A nanobody against staphylococcal protein VraC

Target, protein VraC from Staphylococcus (possibly one domain of it): MQYSSTDGTENKVVRFQSSCVASYKKLFDITQYDNDEVPPLYCAKLWGQFELFQQFRHSTITLSKTNIEQIAKLKVNEDYIAQMTMLSCKIIKQYKRYQFLLEIYKNNSKCISINQTFIKKVENDTNN
Starting nanobody, numbered sequentially along the chain: QVKLEESGGGLVQAGGSLRLSCAASGSTSIIAYMGWFRQAPGKEREFVADINLDGGILYYADSVKGRFTIYRDNYKNTVYLQMNSLKPEDTAVYYCNALVLFYWQNYWGQGTQVTVSS

Co-folded model of the target and the binder:
């Protein structure tokens, strides 16, 4: 799959399998959603499917902030477009700050937006 | 909670091989990644290899590509690191890592020492 390196955006077709979502709900005792509804935090699983995120995950980093905006319910067994964008990578004092945006679309309409901010201490952080 | 137990470390001569094992227990169905990091004395912990448990995607640090192989037991929550053509620079404590994406939680094993003598 071709990814745009100039804007750091990656798109994928995703589908939330009802059995997987049901298992998640049972494991975490989540009862406030309809049987066919995907809890918003379940979308965190999608981060592992994006190549944009894969290399980032190999650094020792800390999640510092999560903002969720949900506009429409997500349903199991339906196709969505998931878009991941690296919004920024900046150095602030002795820390490097990364912002990633995950957006889920149905028929070109945004259903959910999840912005996560990670930080990493800026020292010699590579392989030795 | 997730618990990780490493085994398989030891002393080996340069050019030799070792296989590390990491068994996960507890709430293992929520683990998105399992893999290995290592830390040599006086150095930062560094990534070695991991596997995405949903899609089977493998990733390796450049320093170990072609020498190390990560794989999973299909019937257990166990991940292995086959280390071939070992070099003295591979000497480190090797830590198993599991990442749960739902809460961005890393779990670490106790570490297993690998020592490669010249």
């Amino acid at each position: 799959m071709q990814y745009s390196s100039t804007d750091g955006t990656e798109n994928k077709v995703v589908r939330f399998q009802s059995s997987c979502v049901a298992s998640y709900k049972k494991l975490f005792d989540i009862t406030q959603y309809d049987n066919d509804e995907v809890p918003p935090l379940y979308c965190a699983k999608l981060w592992g499917q994006f190549e944009l995120f894969q290399q980032f995950r190999h650094s020792t980093i800390t999640l510092s902030k999560t903002n969720i905006e949900q506009i429409a319910k997500l349903k199991v067994n339906e196709d969505y477009i998931a878009q991941m964008t690296m919004l920024s990578c900046k150095i602030i004092k002795q820390y490097k700050r990364y912002q990633f945006l995950l957006e889920i679309y149905k028929n070109n309409s945004k259903c959910i937006s999840i912005n996560q901010t990670f930080i990493k201490k800026v020292e010699n952080d590579t392989n030795n | 909670q997730v618990k990780l137990e490493e085994s398989g470390g030891g002393l080996v001569q340069a050019g030799g091989s070792l296989r590390l094992s990491c068994a996960a227990s507890g709430s293992t169905s929520i683990i998105a990644y399992m893999g290995w990091f290592r830390q040599a004395p006086g150095k930062e912990r560094e990534f070695v290899a991991d596997i995405n448990l949903d899609g089977g995607i493998l990733y390796y640090a450049d320093s170990v590509k072609g020498r190390f192989t990560i794989y999973r037991d299909n019937y257990k929550n166990t991940v292995y690191l086959q280390m071939n053509s070992l070099k003295p620079e591979d000497t480190a404590v090797y830590y198993c890592n599991a990442l749960v994406l739902f809460y961005w939680q890393n779990y670490w094993g106790q570490g297993t020492q690998v020592t490669v003598s010249s």

The structures and the binding outcomes below were all computed with a model; none was measured.

1. The first candidate carried the edit D50E, in CDR2 of the nanobody, and its predicted binding was reduced; the template stayed as it was. Asp50 formed a salt bridge with the target's Arg57. Glutamate keeps the negative charge but is one carbon longer, and the model could not place it with confidence, so the fate of the salt bridge is unclear. The likeliest reading is that the extra length suited this spot poorly, since the charge itself had not changed.

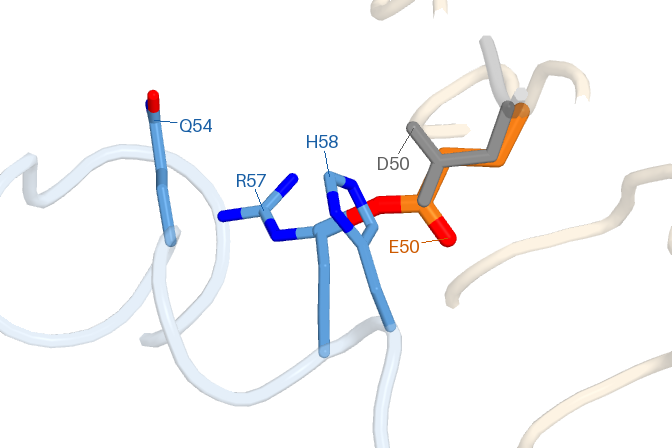
Close-up of D50E, with the old side chain in gray, the new one in orange and the target's Gln54, Arg57 and His58 in blue. In every panel, a dashed line is a polar contact in that particular model; the discussion ignores those that don't recur across predictions.

2. The next candidate, A32D in CDR1, came out ahead in the prediction and became the new template. Ala32 had made no lasting contact with the target. Asp32 was modelled in a salt bridge with the target's Lys45. A negative side chain facing a positive one is a natural match, and this new attraction probably accounts for the gain.

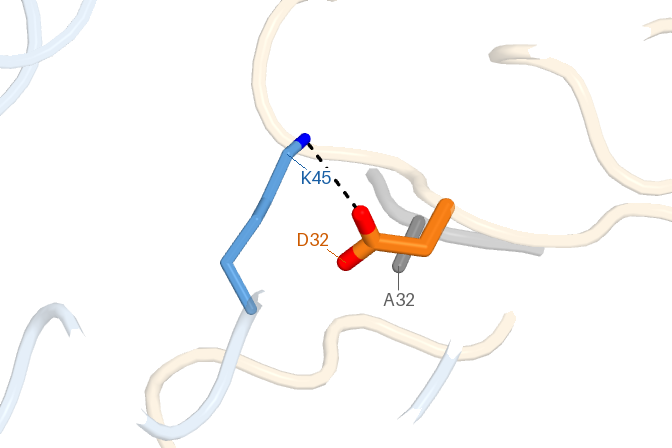
Close-up of A32D beside the target's Lys45.

3. With Asp32 in place, F102I was tried in CDR3, and predicted affinity was essentially unchanged, so the edit was not carried forward. Phe102 lay against Tyr24, Phe28, Tyr42 and Lys45 of the target. Ile102 kept Tyr24 and Lys45, gave up Phe28 and Tyr42, and picked up Leu41. Both side chains are greasy, and the target surface here is largely so; that shared character may be why the swap cost so little.

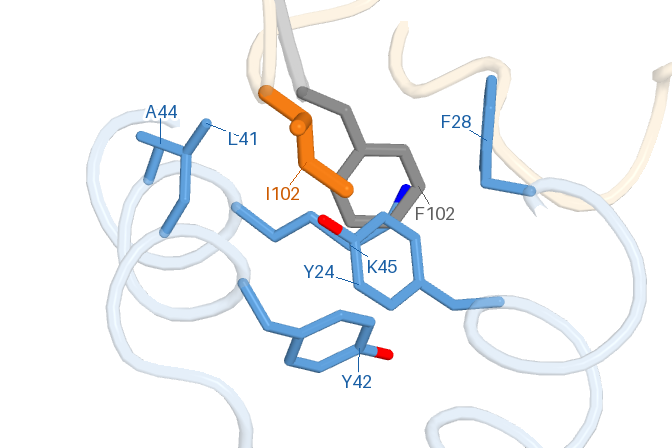
Close-up of F102I among the target's Tyr24, Phe28, Leu41, Tyr42, Ala44 and Lys45.

4. D32W returned to the CDR1 position beside Lys45, and this candidate ranked far lower in the prediction; the template kept Asp32. The edit replaced a small, charged side chain with a large, neutral one. The salt bridge to Lys45 could not survive it, and the model gave no trustworthy position for the tryptophan. Loss of the charge and the added bulk may both have contributed, and the contacts cannot separate them.

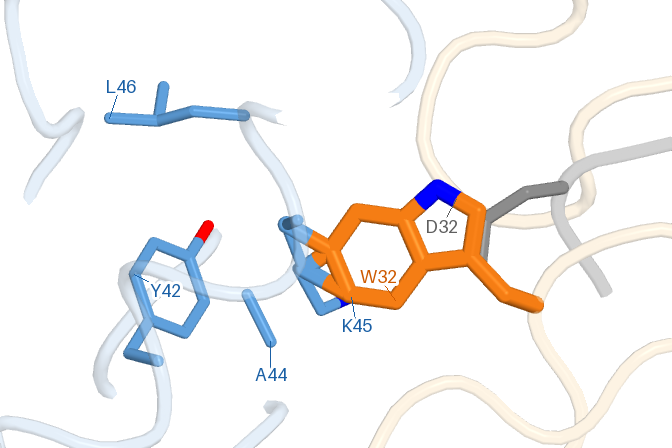
Close-up of D32W near the target's Tyr42, Ala44, Lys45 and Leu46.

5. In CDR3, W104V lowered predicted affinity, and the template was retained. Trp104 was packed among Trp47, Phe53, Ile61, Leu63 and Phe118, a strongly hydrophobic patch of the target. Valine is hydrophobic too, but much smaller, and its placement was uncertain. It was probably too short to fill the space the tryptophan had occupied.

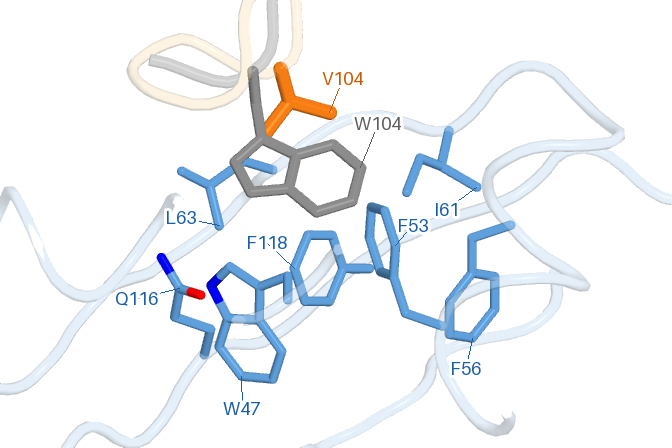
Close-up of W104V with the target's Trp47, Phe53, Phe56, Ile61, Leu63, Gln116 and Phe118.

6. Y33F, in CDR1, improved predicted binding and was carried forward into the template. The edit removes only a hydroxyl group. Tyr33 had touched Gly48 and Arg57 of the target and hydrogen-bonded to Gln54; Phe33 kept the first two contacts and lost the hydrogen bond. That bond evidently was not worth much in the prediction. One possible reason is that burying the hydroxyl cost more than the bond returned, while the aromatic ring stayed in use.

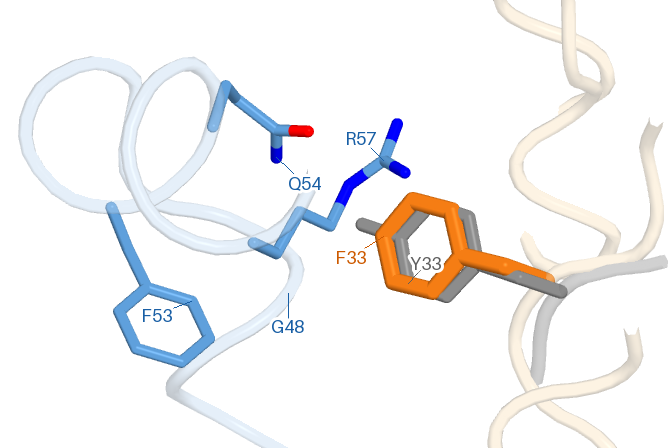
Close-up of Y33F with the target's Gly48, Phe53, Gln54 and Arg57.

7. The same position was then given a polar side chain, F33Q, and the candidate ranked lower in the prediction, leaving Phe33 in the template. Gln33 regained a hydrogen bond to the target's Gln54 but no longer packed against Gly48 or Arg57. Elsewhere, the nanobody's Asp54 formed a salt bridge with the target's Lys45, which did not rescue the result. Here the ring's packing seems to have been worth more than a polar contact.

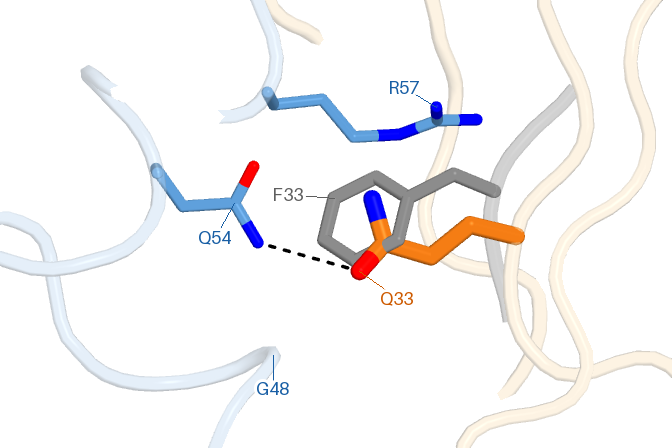
Close-up of F33Q with the target's Gly48, Gln54 and Arg57.

8. W104L tested another hydrophobic side chain in CDR3, and its predicted affinity fell; the template kept Trp104. The contacts alone do not explain this, because Leu104 still touched Phe53, Leu63 and Phe118, the same target residues as the tryptophan. Leucine is considerably smaller, however, so it may have covered less of each. The nanobody's Ile30 also lost its contact with the target's Phe28.

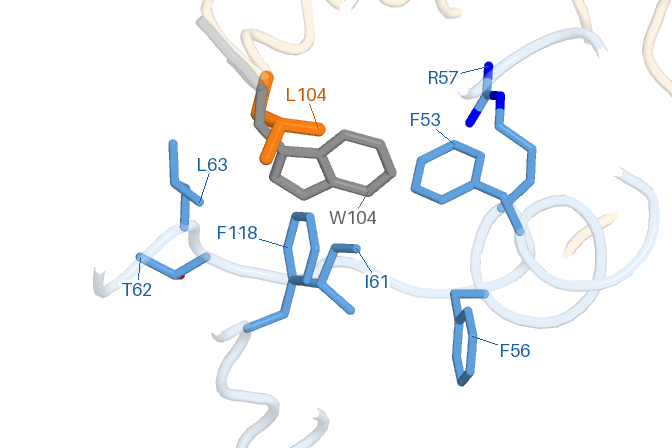
Close-up of W104L with the target's Phe53, Phe56, Arg57, Ile61, Thr62, Leu63 and Phe118.

9. S29T, in CDR1, left predicted binding unchanged, and the template was not altered. Ser29 had only a marginal contact with the target's Leu27, and Thr29 had no lasting contact at all. The edit adds one methyl group at what looks like the rim of the interface, where there was little to gain or lose.

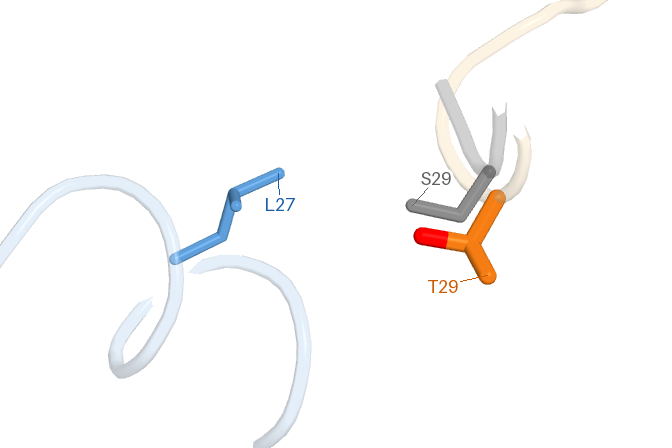
Close-up of S29T near the target's Leu27.

10. F33D put a negative charge at the CDR1 position held by phenylalanine, and predicted affinity fell sharply; the edit was dropped. Phe33 had packed against Gly48 and Arg57. An aspartate near the target's arginine might look attractive on charge alone, yet the model found no reliable placement for it, so no salt bridge can be claimed. As with glutamine, the aromatic surface was gone, which is the simplest explanation for the drop.

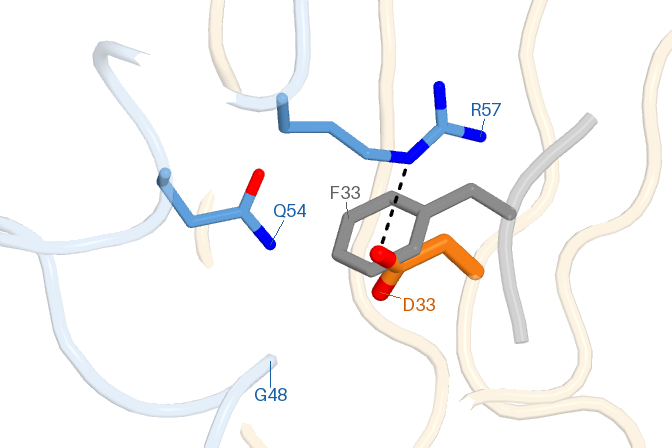
Close-up of F33D with the target's Gly48, Gln54 and Arg57.

11. Y103I, in CDR3, came out level with the template in the prediction and was not adopted. Tyr103 rested against the target's Phe28, and Ile103 did the same. Two small shifts appeared elsewhere: the nanobody's Glu44 came into contact with the target's Glu123, and Ile30 let go of Phe28. Phe28 apparently accepts a hydrophobic partner whether or not it is aromatic.

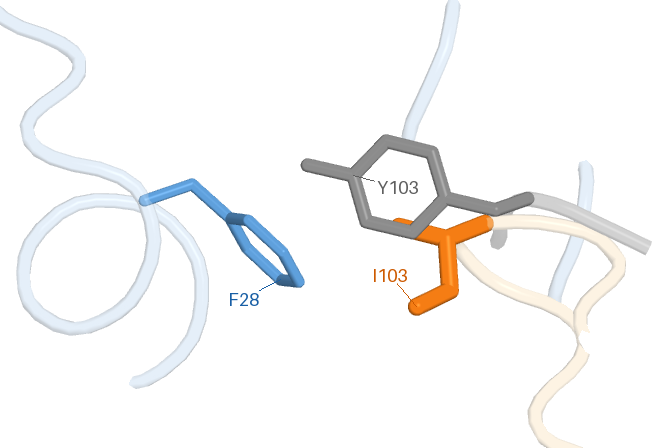
Close-up of Y103I against the target's Phe28.

12. D32S took the charge away from position 32 in CDR1 while keeping a small polar side chain, and predicted affinity held about steady; Asp32 stayed in the template. The salt bridge to Lys45 was reduced to a marginal contact by Ser32. At the same time, the nanobody's Asp54 formed its own salt bridge with that lysine. This replacement may have made up for the loss, so Lys45 seems to be served by a negative charge from either position.

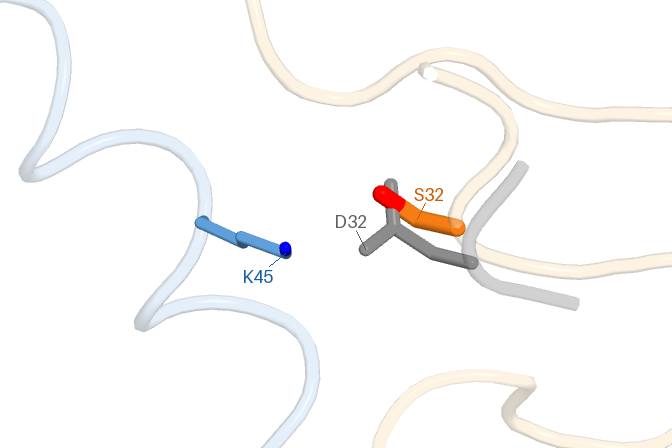
Close-up of D32S beside the target's Lys45.

13. A third replacement for the CDR3 tryptophan, W104M, ranked about equal to the template in the prediction and was not carried forward. Met104 kept Phe53, Leu63 and Phe118 and also reached Trp47 and Gln116 of the target. Methionine is long and flexible, and that reach may be what let it match tryptophan where valine and leucine had not.

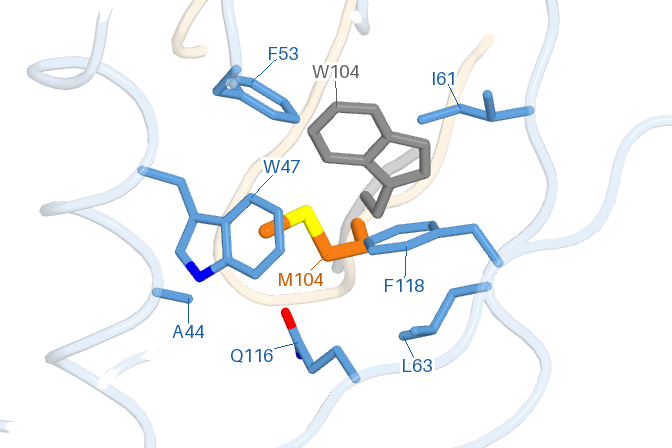
Close-up of W104M with the target's Ala44, Trp47, Phe53, Ile61, Leu63, Gln116 and Phe118.

14. Y103F, again in CDR3, made no appreciable difference to predicted binding, and the template stood. The ring remained against the target's Phe28 without its hydroxyl. The nanobody's Leu99 gained a contact with Phe53, while Ile30 lost its contact with Phe28. Since the tyrosine's only listed contact was packing, its hydroxyl had probably been contributing little.

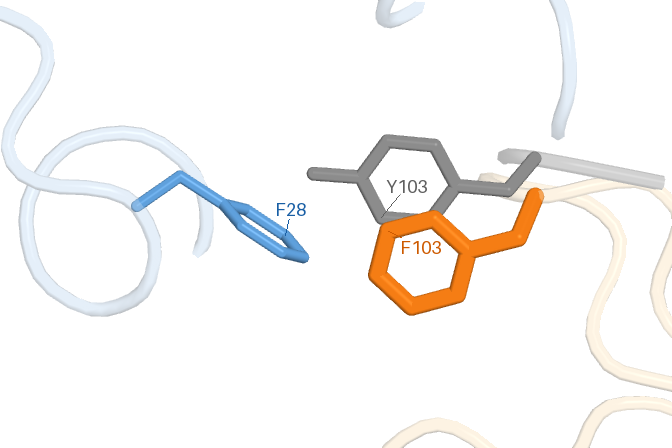
Close-up of Y103F against the target's Phe28.

15. Y59P, in CDR2, was also neutral in the prediction, and Tyr59 was kept. The tyrosine had packed against the target's Gln54 and hydrogen-bonded to it; Pro59 merely grazed His58. Losing that much contact without a penalty suggests that Tyr59 was adding little at the edge of the site, though the contacts do not show why.

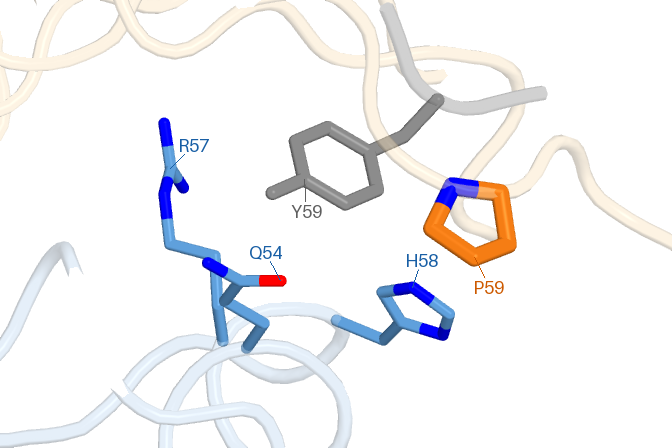
Close-up of Y59P with the target's Gln54, Arg57 and His58.

16. L99Y, in CDR3, raised predicted affinity by a large margin and became the template. Leu99 and Tyr99 both packed against the target's Arg57, but tyrosine offers a broad aromatic face, which commonly pairs well with a positively charged arginine. Other contacts appeared as well: the nanobody's Phe37 with Thr60, Asp50 by hydrogen bond with His58, and Trp104 with Ala44. Ile30 lost Phe28. How much of the gain came from the ring and how much from these shifts cannot be told.

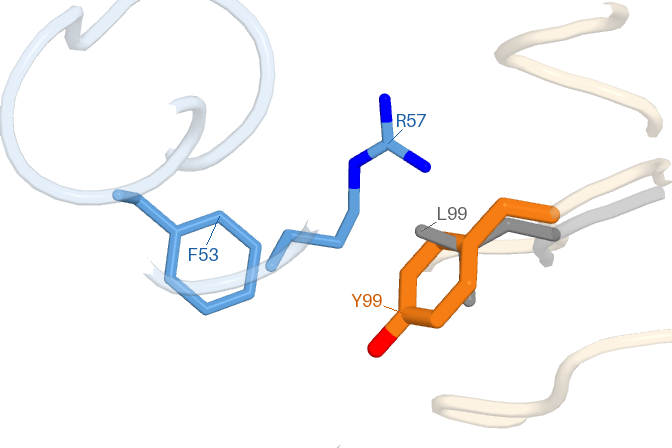
Close-up of L99Y with the target's Phe53 and Arg57.

The best design overall was this last template, with A32D, Y33F and L99Y together, and it ranked far higher than the starting nanobody in the prediction: QVKLEESGGGLVQAGGSLRLSCAASGSTSIIDFMGWFRQAPGKEREFVADINLDGGILYYADSVKGRFTIYRDNYKNTVYLQMNSLKPEDTAVYYCNAYVLFYWQNYWGQGTQVTVSS

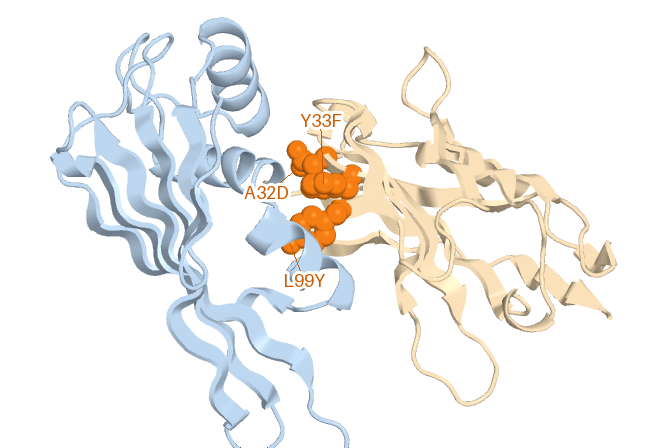
The whole complex, with the target in pale blue, the nanobody in pale orange and the side chains that differ from the start as orange spheres.

What this target wants from a binder

The predictions favor aromatic side chains around the target's Arg57. Position 33 did best with phenylalanine, slightly polar tyrosine ranked lower, and glutamine and aspartate should be avoided there. Tyrosine at position 99 was strongly preferred to leucine. Arg57 also favors a negative partner, supplied by Asp50, and the longer glutamate was a poorer choice.

The hydrophobic patch around Phe53, Leu63 and Phe118 calls for a large or long side chain at position 104. Tryptophan and methionine were predicted to serve equally, while valine and leucine fell short. Near Lys45, position 32 suits a small side chain: aspartate outranked alanine, serine matched aspartate, perhaps with help from Asp54, and bulky tryptophan was heavily penalized.

Positions 29, 59, 102 and 103 tolerated the edits tried, so they offer room to change other properties, provided 102 and 103 stay hydrophobic, the only kind tested there. Phe47, Asn52 and Leu101 also touch the target in the model, but they were never varied, so their importance remains open.